# Designing a nanobody against a Ferrimonas sigma 54 modulation protein

The target is sigma 54 modulation protein/ribosomal protein S30EA from Ferrimonas, possibly one domain of it: MRIEITSKPVSVTDSIRHRVHAKFDKLARHDVPLLNPHVMIDKEGQEYQVEATVAVPSGQLVATGQHQDMHVAINQMGQKLERQLVKLAAKETARRHDRTNQVAAEADEAIEAAEDAA

The starting nanobody, numbered sequentially along its chain, is: QVQLQESGGGLVQPGGSLRLSCSASGSSFIPFLMGWYRQALGKQRELVANINTSGSPGYIDSVKGRFTISRDNAKNMVYLQMNSLKPEDTAVYFCNAFNPRGSFRRPRGKYWGQGTQVTVSS

A model of the two together, with the target as the first chain:
Amino acid sequence: MRIEITSKPVSVTDSIRHRVHAKFDKLARHDVPLLNPHVMIDKEGQEYQVEATVAVPSGQLVATGQHQDMHVAINQMGQKLERQLVKLAAKETARRHDRTNQVAAEADEAIEAAEDAA
Amino acid sequence: QVQLQESGGGLVQPGGSLRLSCSASGSSFIPFLMGWYRQALGKQRELVANINTSGSPGYIDSVKGRFTISRDNAKNMVYLQMNSLKPEDTAVYFCNAFNPRGSFRRPRGKYWGQGTQVTVSS
């Protein structure tokens, strides 16, 4: 999976690339198409902020991690994004059995997930 | 608040082209993820294309090679050039903007346009 990684405060090392790719490889196992994933790394004070964005059929998702250890911040981001995808995948499975209101429910779920990531 | 306005939809014959535009008022697009979605009558809304803040585009397989998303940050515009249109491309097309930075709480972070109809029919 191709992942764009942008970092203002530091160069993106091979270690950082590998950890980000490993997280997204795990995320790709969920039954939700992922489009154009982008990871942004920034630093505020003593802490790194790692933000992932990705497009899914119901909208665009964001997840963030924040920690003084970069790898912990990446793990936090990955866990938050995984929770959103698990929730969307569960809705997709239920919807395959002809539920006319599923489009509206998916939009509402995506909005809630984005706010939880904040 | 950001408001999105789509334009450029219409009726076109198979094999034709249309260019959709999305303009924003109220804020710069520069911090925003932009995308195009579509919803055909009686079907679920689907992603078509997105473009991140650095200008990197992504497309679903069914439109690759036919559709091109682009952005002009100076004009606060996002475009979808649609070529080689097919009847299955018939849908309402929505522009989507999403603010992914530390301003997530302002004002919920997502914005949708009203949609513009694209109809591909002989």

All structures and binding outcomes here are computed predictions, not measurements.

## Design 1: G35L/S56Y

Binder Gly35 grazes target Gln60, while Ser56 in CDR2 hydrogen-bonds to target Glu4 and, through its backbone, Asn36. The G35L/S56Y variant is predicted to engage the target far less strongly than the starting design, which remains the current lead. No reliable pose emerges, perhaps because two bulky side chains crowd spaces suited to small ones.

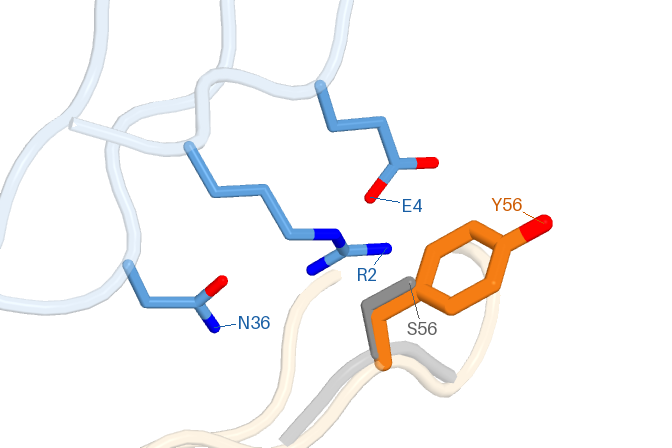
S56Y laid onto the earlier pose near target Arg2, Glu4 and Asn36, with the old side chain gray, the new one orange and target residues blue. Each close-up shows one of several predicted models, with close polar atoms joined by dashes; only those that persist from model to model count as bonds in the text.

## Design 2: L33V/S54H

Leu33 in CDR1 rests against target Thr53 and Gln60, and binder Ser54 hydrogen-bonds to target Glu4. These mutations are predicted to be detrimental to binding relative to the current lead. The pose is uncertain. Valine may be too short to preserve the packing, but the two effects cannot be separated.

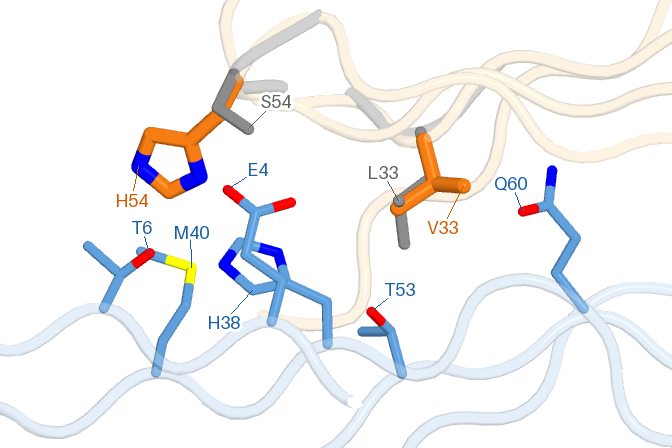
L33V/S54H laid onto the earlier pose near target Glu4, Thr53 and Gln60.

## Design 3: R108Y/K110F

In CDR3, Arg108 forms a salt bridge with target Glu115, and Lys110 brushes target Gly59, Gln60 and Ile111. Modelled binding drops sharply against the current lead, with no dependable pose. Two aromatic rings replace two positive charges, which probably suits this acid-rich target poorly.

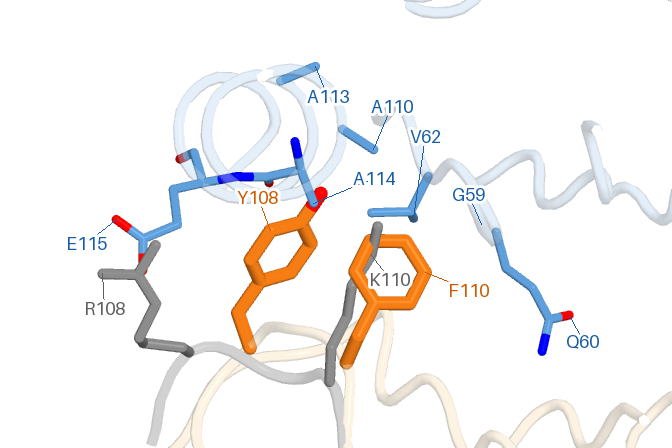
R108Y/K110F laid onto the earlier pose near target Gly59, Gln60 and Glu115.

## Design 4: N52Q/S54Y

Binder Asn52 and Ser54 both hydrogen-bond to target Glu4. With N52Q/S54Y, the binder is expected to bind less avidly than the current lead. Its placement is unresolved. Both replacements can still donate hydrogen bonds, but their extra length may misplace the donors.

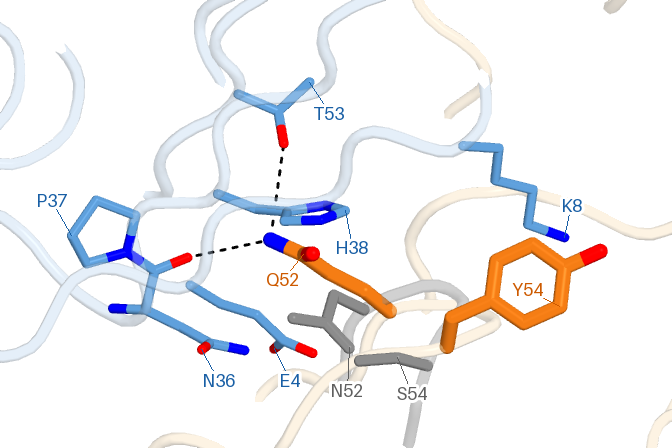
N52Q/S54Y near target Glu4, Asn36 and His38.

## Design 5: N50E/I51P

Asn50 in CDR2 hydrogen-bonds to target Asn36 and lies against Ala55; binder Ile51 only skims Asn36. Carrying N50E/I51P, the binder is predicted to attach far less firmly than the current lead, and no convincing pose appears. Glutamate may be partly buried without a countercharge, and proline, lacking a backbone NH, could distort the binder's strand.

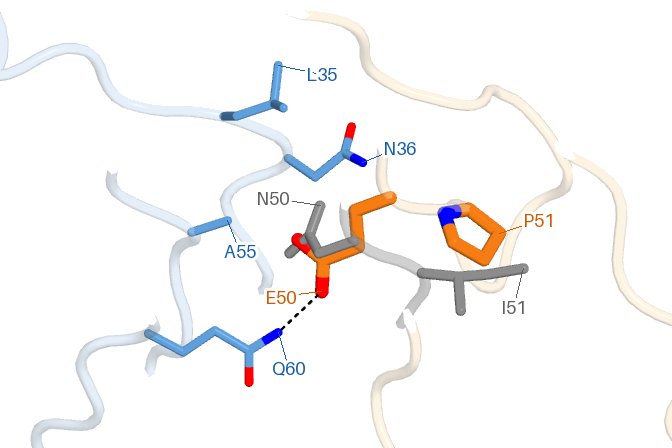
N50E/I51P near target Leu35, Asn36 and Ala55.

## Design 6: L33R/P57G

Binder Leu33 contacts target Thr53 and Gln60, while binder Pro57 lightly touches target Asn36. The L33R/P57G variant engages the target much less strongly than the current lead in the prediction, without a trustworthy pose. A long, charged side chain may fit leucine's site badly, or glycine may loosen CDR2.

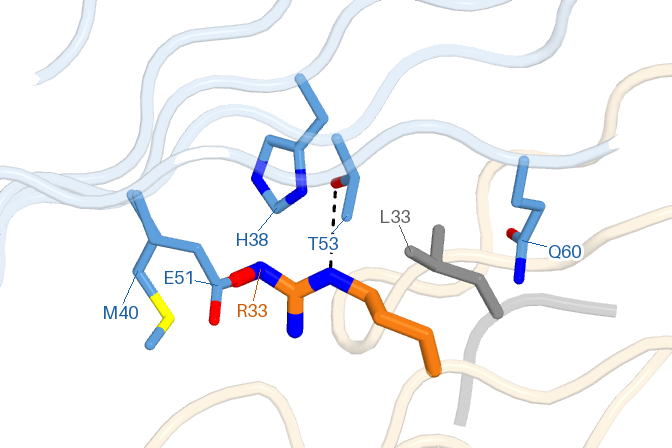
L33R near target His38, Glu51, Thr53 and Gln60.

## Design 7: L33F/R101K

Binder Leu33 sits on target Thr53 and Gln60, and Arg101 in CDR3 just reaches target Glu51. The pair is predicted to be detrimental to binding compared with the current lead.

Phe33 packs against target His38 and Thr53, while Lys101 meets target Met40 and forms a salt bridge with Asp42. Binder Phe98 gains target Thr53, but binder Tyr37 loses target Pro57. These contacts do not clearly explain the decline: a new salt bridge is no guarantee of improvement.

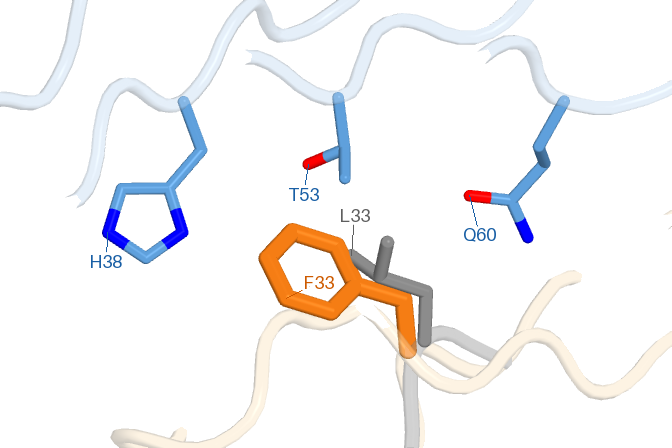
L33F near target His38, Thr53 and Gln60.

## Design 8: G58F/K110I

Gly58 in CDR2 grazes target Leu35 and Asn36, and binder Lys110 grazes target Gly59, Gln60 and Ile111. Computed binding falls steeply from the current lead, and the pose is undetermined. There may be no room for a ring at position 58, or position 110 may need a polar group.

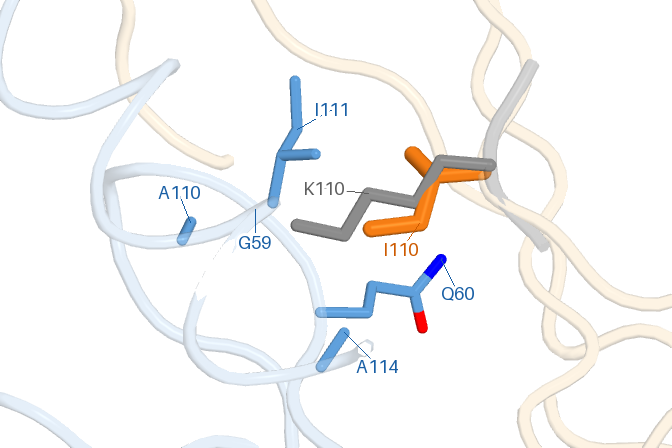
K110I laid onto the earlier pose near target Gly59, Gln60 and Ile111.

## Design 9: G102S/K110N

Gly102 in CDR3 has no lasting target contact; binder Lys110 has only glancing ones with target Gly59, Gln60 and Ile111. With G102S/K110N, the binder is expected to bind more avidly, and this becomes the current lead.

Asn110 settles against target Gly59 and hydrogen-bonds to the backbone of Gln60. Binder Trp112 also reaches target Gly59, while binder Gln44 releases target Arg95. A short amide plausibly suits exposed backbone better than the phenylalanine or isoleucine tried earlier. Ser102 makes no steady contact but could help indirectly.

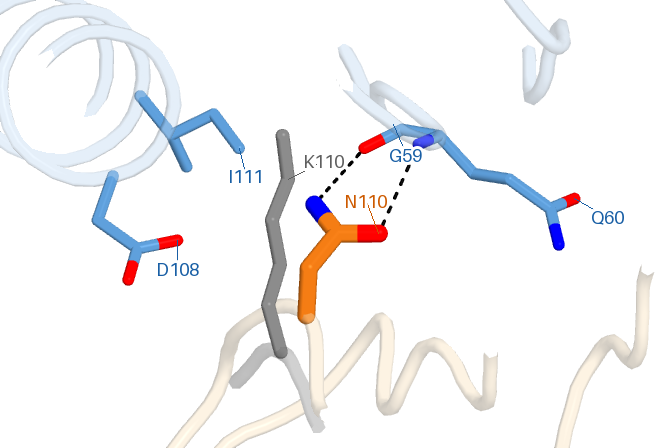
K110N, with the old binder laid onto the new pose, near target Gly59 and Gln60.

## Design 10: S54H/R106E

Binder Ser54 hydrogen-bonds to target Glu4, and Arg106 in CDR3 has no steady partner. Carrying S54H/R106E, the binder is predicted to attach far more firmly, making this the current lead.

The pose shifts. His54 only brushes target Glu4, as Glu106 does target Lys8. Binder Leu33 trades target Thr53 for Asn36. In the framework, Tyr37 loses its hydrogen bonds to the backbone of target Val56 and Gly59, while Leu47 gains packing on target Val56 and a backbone-to-backbone hydrogen bond with Pro57.

The benefit probably comes from this repositioning. S54H also appeared in design 2, so its effect may depend on its company; neither mutation earns sole credit.

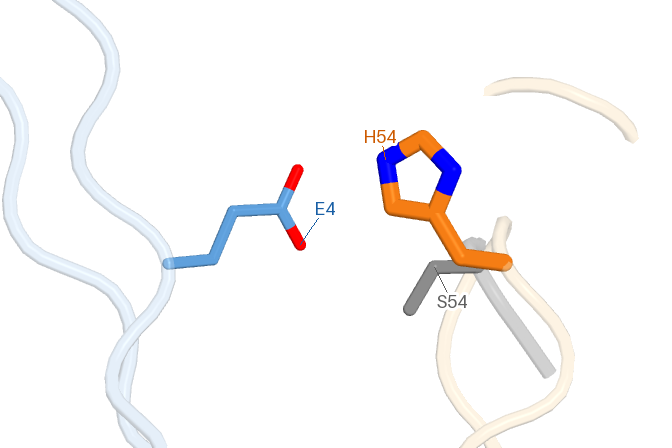
S54H, with the old binder laid onto the new pose, near target Glu4.

## Design 11: N50M/R105Q

Binder Asn50 now hydrogen-bonds to target Asn36 and the backbone of Leu35, and Arg105 in CDR3 forms a salt bridge with target Glu44. The N50M/R105Q variant is modelled as engaging the target far less strongly than the current lead, with no credible pose. Methionine may crowd the target loop, and neutral glutamine cannot keep the salt bridge.

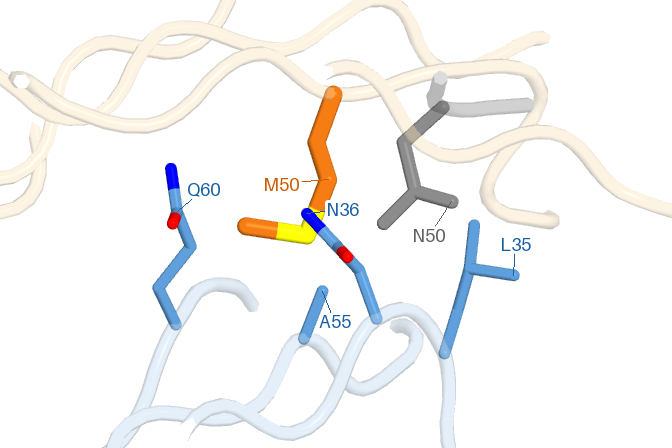
N50M near target Leu35, Asn36 and Ala55.

## Design 12: P100D/F104Y

In CDR3, Pro100 rests on target His38, while Phe104 contacts target Gln49 and hydrogen-bonds through its backbone to Asp42. The mutations are predicted to be severely detrimental to binding relative to the current lead.

Neither new residue holds a target contact. The pose shifts, reversing the changes at binder Leu33, Tyr37 and Leu47 seen in design 10. Losing proline's rigidity, or adding a negative charge near an acidic surface, may dislodge CDR3; the tyrosine could also contribute.

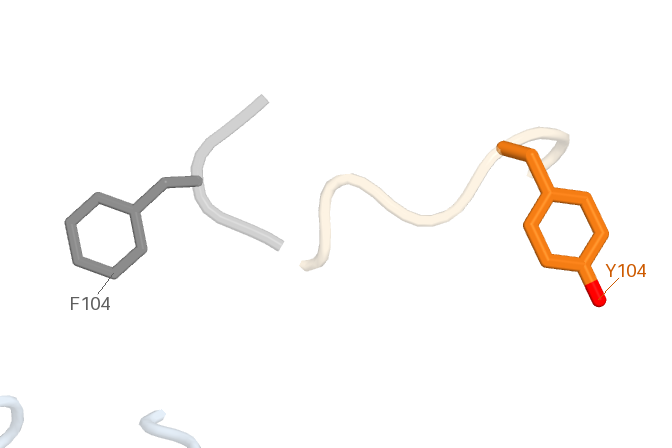
F104Y, with the old binder laid onto the new pose and no target residue close enough to draw.

## Design 13: N52F/G58K

Binder Asn52 now packs against and hydrogen-bonds to target Asn36, and binder Gly58 skims target Leu35 and Asn36. Predicted binding drops far below the current lead, leaving no reliable pose. Phenylalanine cannot supply the hydrogen bond, and both replacements probably overfill the space beside this target loop.

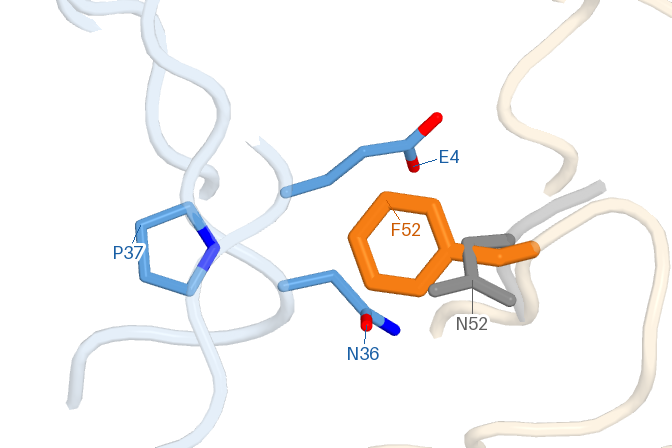
N52F laid onto the earlier pose near target Glu4, Asn36 and Pro37.

## Design 14: P100S/R108Q

Binder Pro100 lies on target His38, while binder Arg108 now forms a salt bridge with target Glu51 and packs against Val62. With P100S/R108Q, the binder is expected to bind much less avidly than the current lead.

It adopts a different pose, in which Ser100 grazes target Val62 and Gln108 has no steady partner. The loss of loop rigidity, the salt bridge or both is a plausible cause.

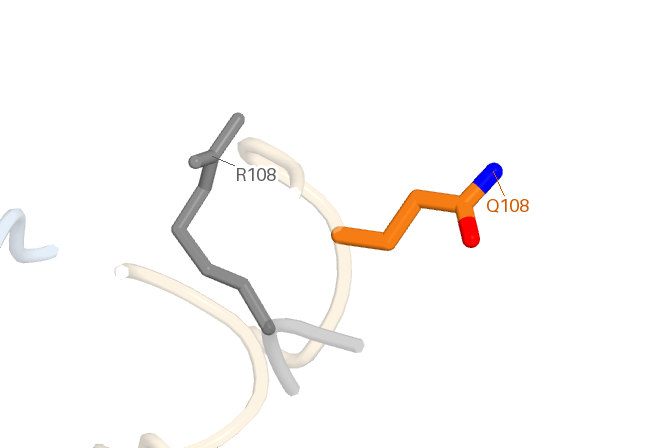
R108Q, with the old binder laid onto the new pose and no target residue close enough to draw.

## Design 15: N50G/E106K

Binder Asn50 hydrogen-bonds to target Leu35 and Asn36, and binder Glu106 lightly touches target Lys8. Carrying N50G/E106K, the binder is predicted to attach about as firmly as the current lead, which stays in place.

Gly50 keeps only faint contact with those two residues, and Lys106 has no steady partner. Target Asn36 loses its hydrogen bonds to binder Asn52 and Ser56 but gains others from the backbone of binder Met34 and Ile51. Binder Leu33 also reaches target His38. This exchange may compensate, suggesting that position 50 tolerates shrinking better than lengthening and that a negative charge at 106 is not essential.

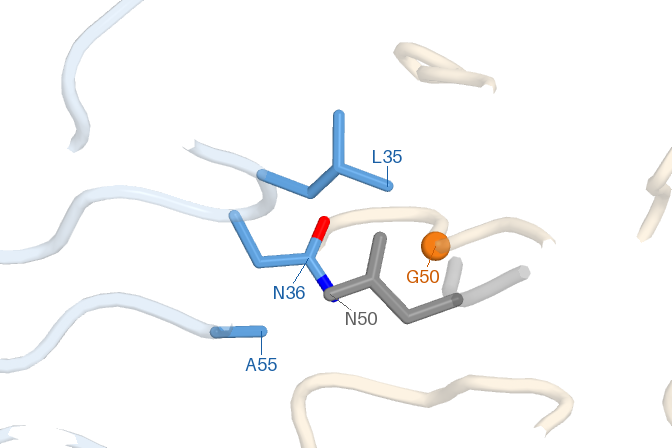
N50G near target Leu35, Asn36 and Ala55.

## Design 16: F29S/Y59F

Phe29 in CDR1 has no lasting target contact, and Tyr59 in CDR2 grazes target Leu35. The F29S/Y59F variant is predicted to engage the target more strongly and becomes the current lead.

Ser29 likewise has no partner, and Phe59 still only grazes target Leu35. The gains lie elsewhere: binder Phe32 packs against target Glu4 and His38, and binder Arg101 against target Glu51. The loops may have settled differently, though the contacts do not show which mutation is responsible.

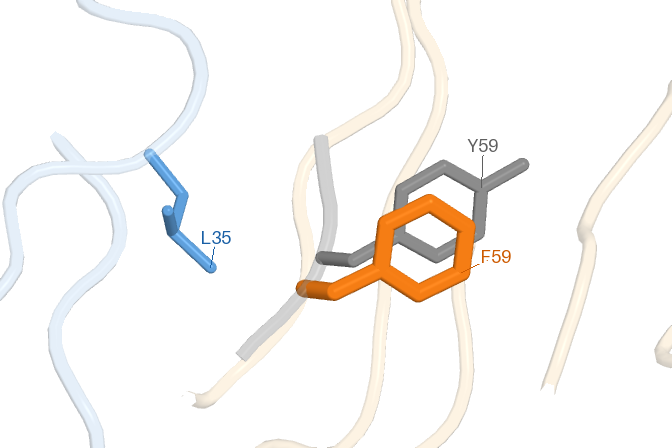
Y59F near target Leu35.

## Design 17: N52L/G58L

Binder Asn52 hydrogen-bonds to target Asn36, and binder Gly58 sits lightly against target Leu35 and Asn36. The pair is predicted to be strongly detrimental to binding compared with the current lead.

Leu52 touches target Asn36 without the hydrogen bond. Leu58 packs against target Leu35, but binder Leu47 loses target Leu35, Ala55 and Val56. Added bulk at 58 may push the framework away, consistent with the results for phenylalanine and lysine there.

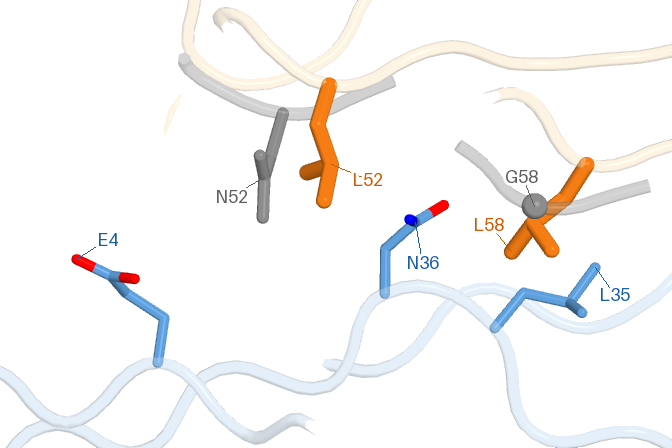
N52L/G58L near target Glu4, Leu35 and Asn36.

## What this target wants from a binder

The best design is design 16, F29S/S54H/Y59F/G102S/R106E/K110N, with a confidently modelled interface and far better predicted binding than the start: QVQLQESGGGLVQPGGSLRLSCSASGSSSIPFLMGWYRQALGKQRELVANINTHGSPGFIDSVKGRFTISRDNAKNMVYLQMNSLKPEDTAVYFCNAFNPRSSFREPRGNYWGQGTQVTVSS

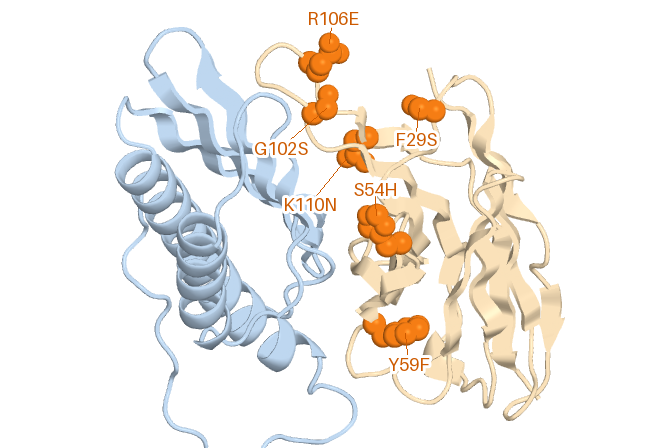
The whole final complex, target pale blue and binder pale orange, with side chains that differ from the start as orange spheres.

The predictions favor compact polar residues around target Asn36, which hydrogen-bonds to binder Asn50, Asn52 and the backbone of Ser56. Nearby, binder His54 hydrogen-bonds to target Glu4 in the final model.

Nonpolar and aromatic side chains supply the packing. Binder Leu47 covers target Leu35, Ala55, Val56 and Pro57, and binder Leu33 rests on target Asn36. Binder Phe32 and Pro100 meet target His38, while binder Phe98 lies on target Thr53 and Gln60.

The target's acidic strands favor positive charge in CDR3: binder Arg101 and Arg108 pair with target Glu51, and binder Arg105 with target Glu44. The backbone of binder Phe104 adds a hydrogen bond to target Asp42.

The predictions argue against enlarging binder Gly58 or Asn50, replacing Leu33, Asn52 or Pro100, neutralizing Arg105 or Arg108, and placing a hydrophobic residue at 110. Because every mutation was tested in a pair, these preferences remain inferences.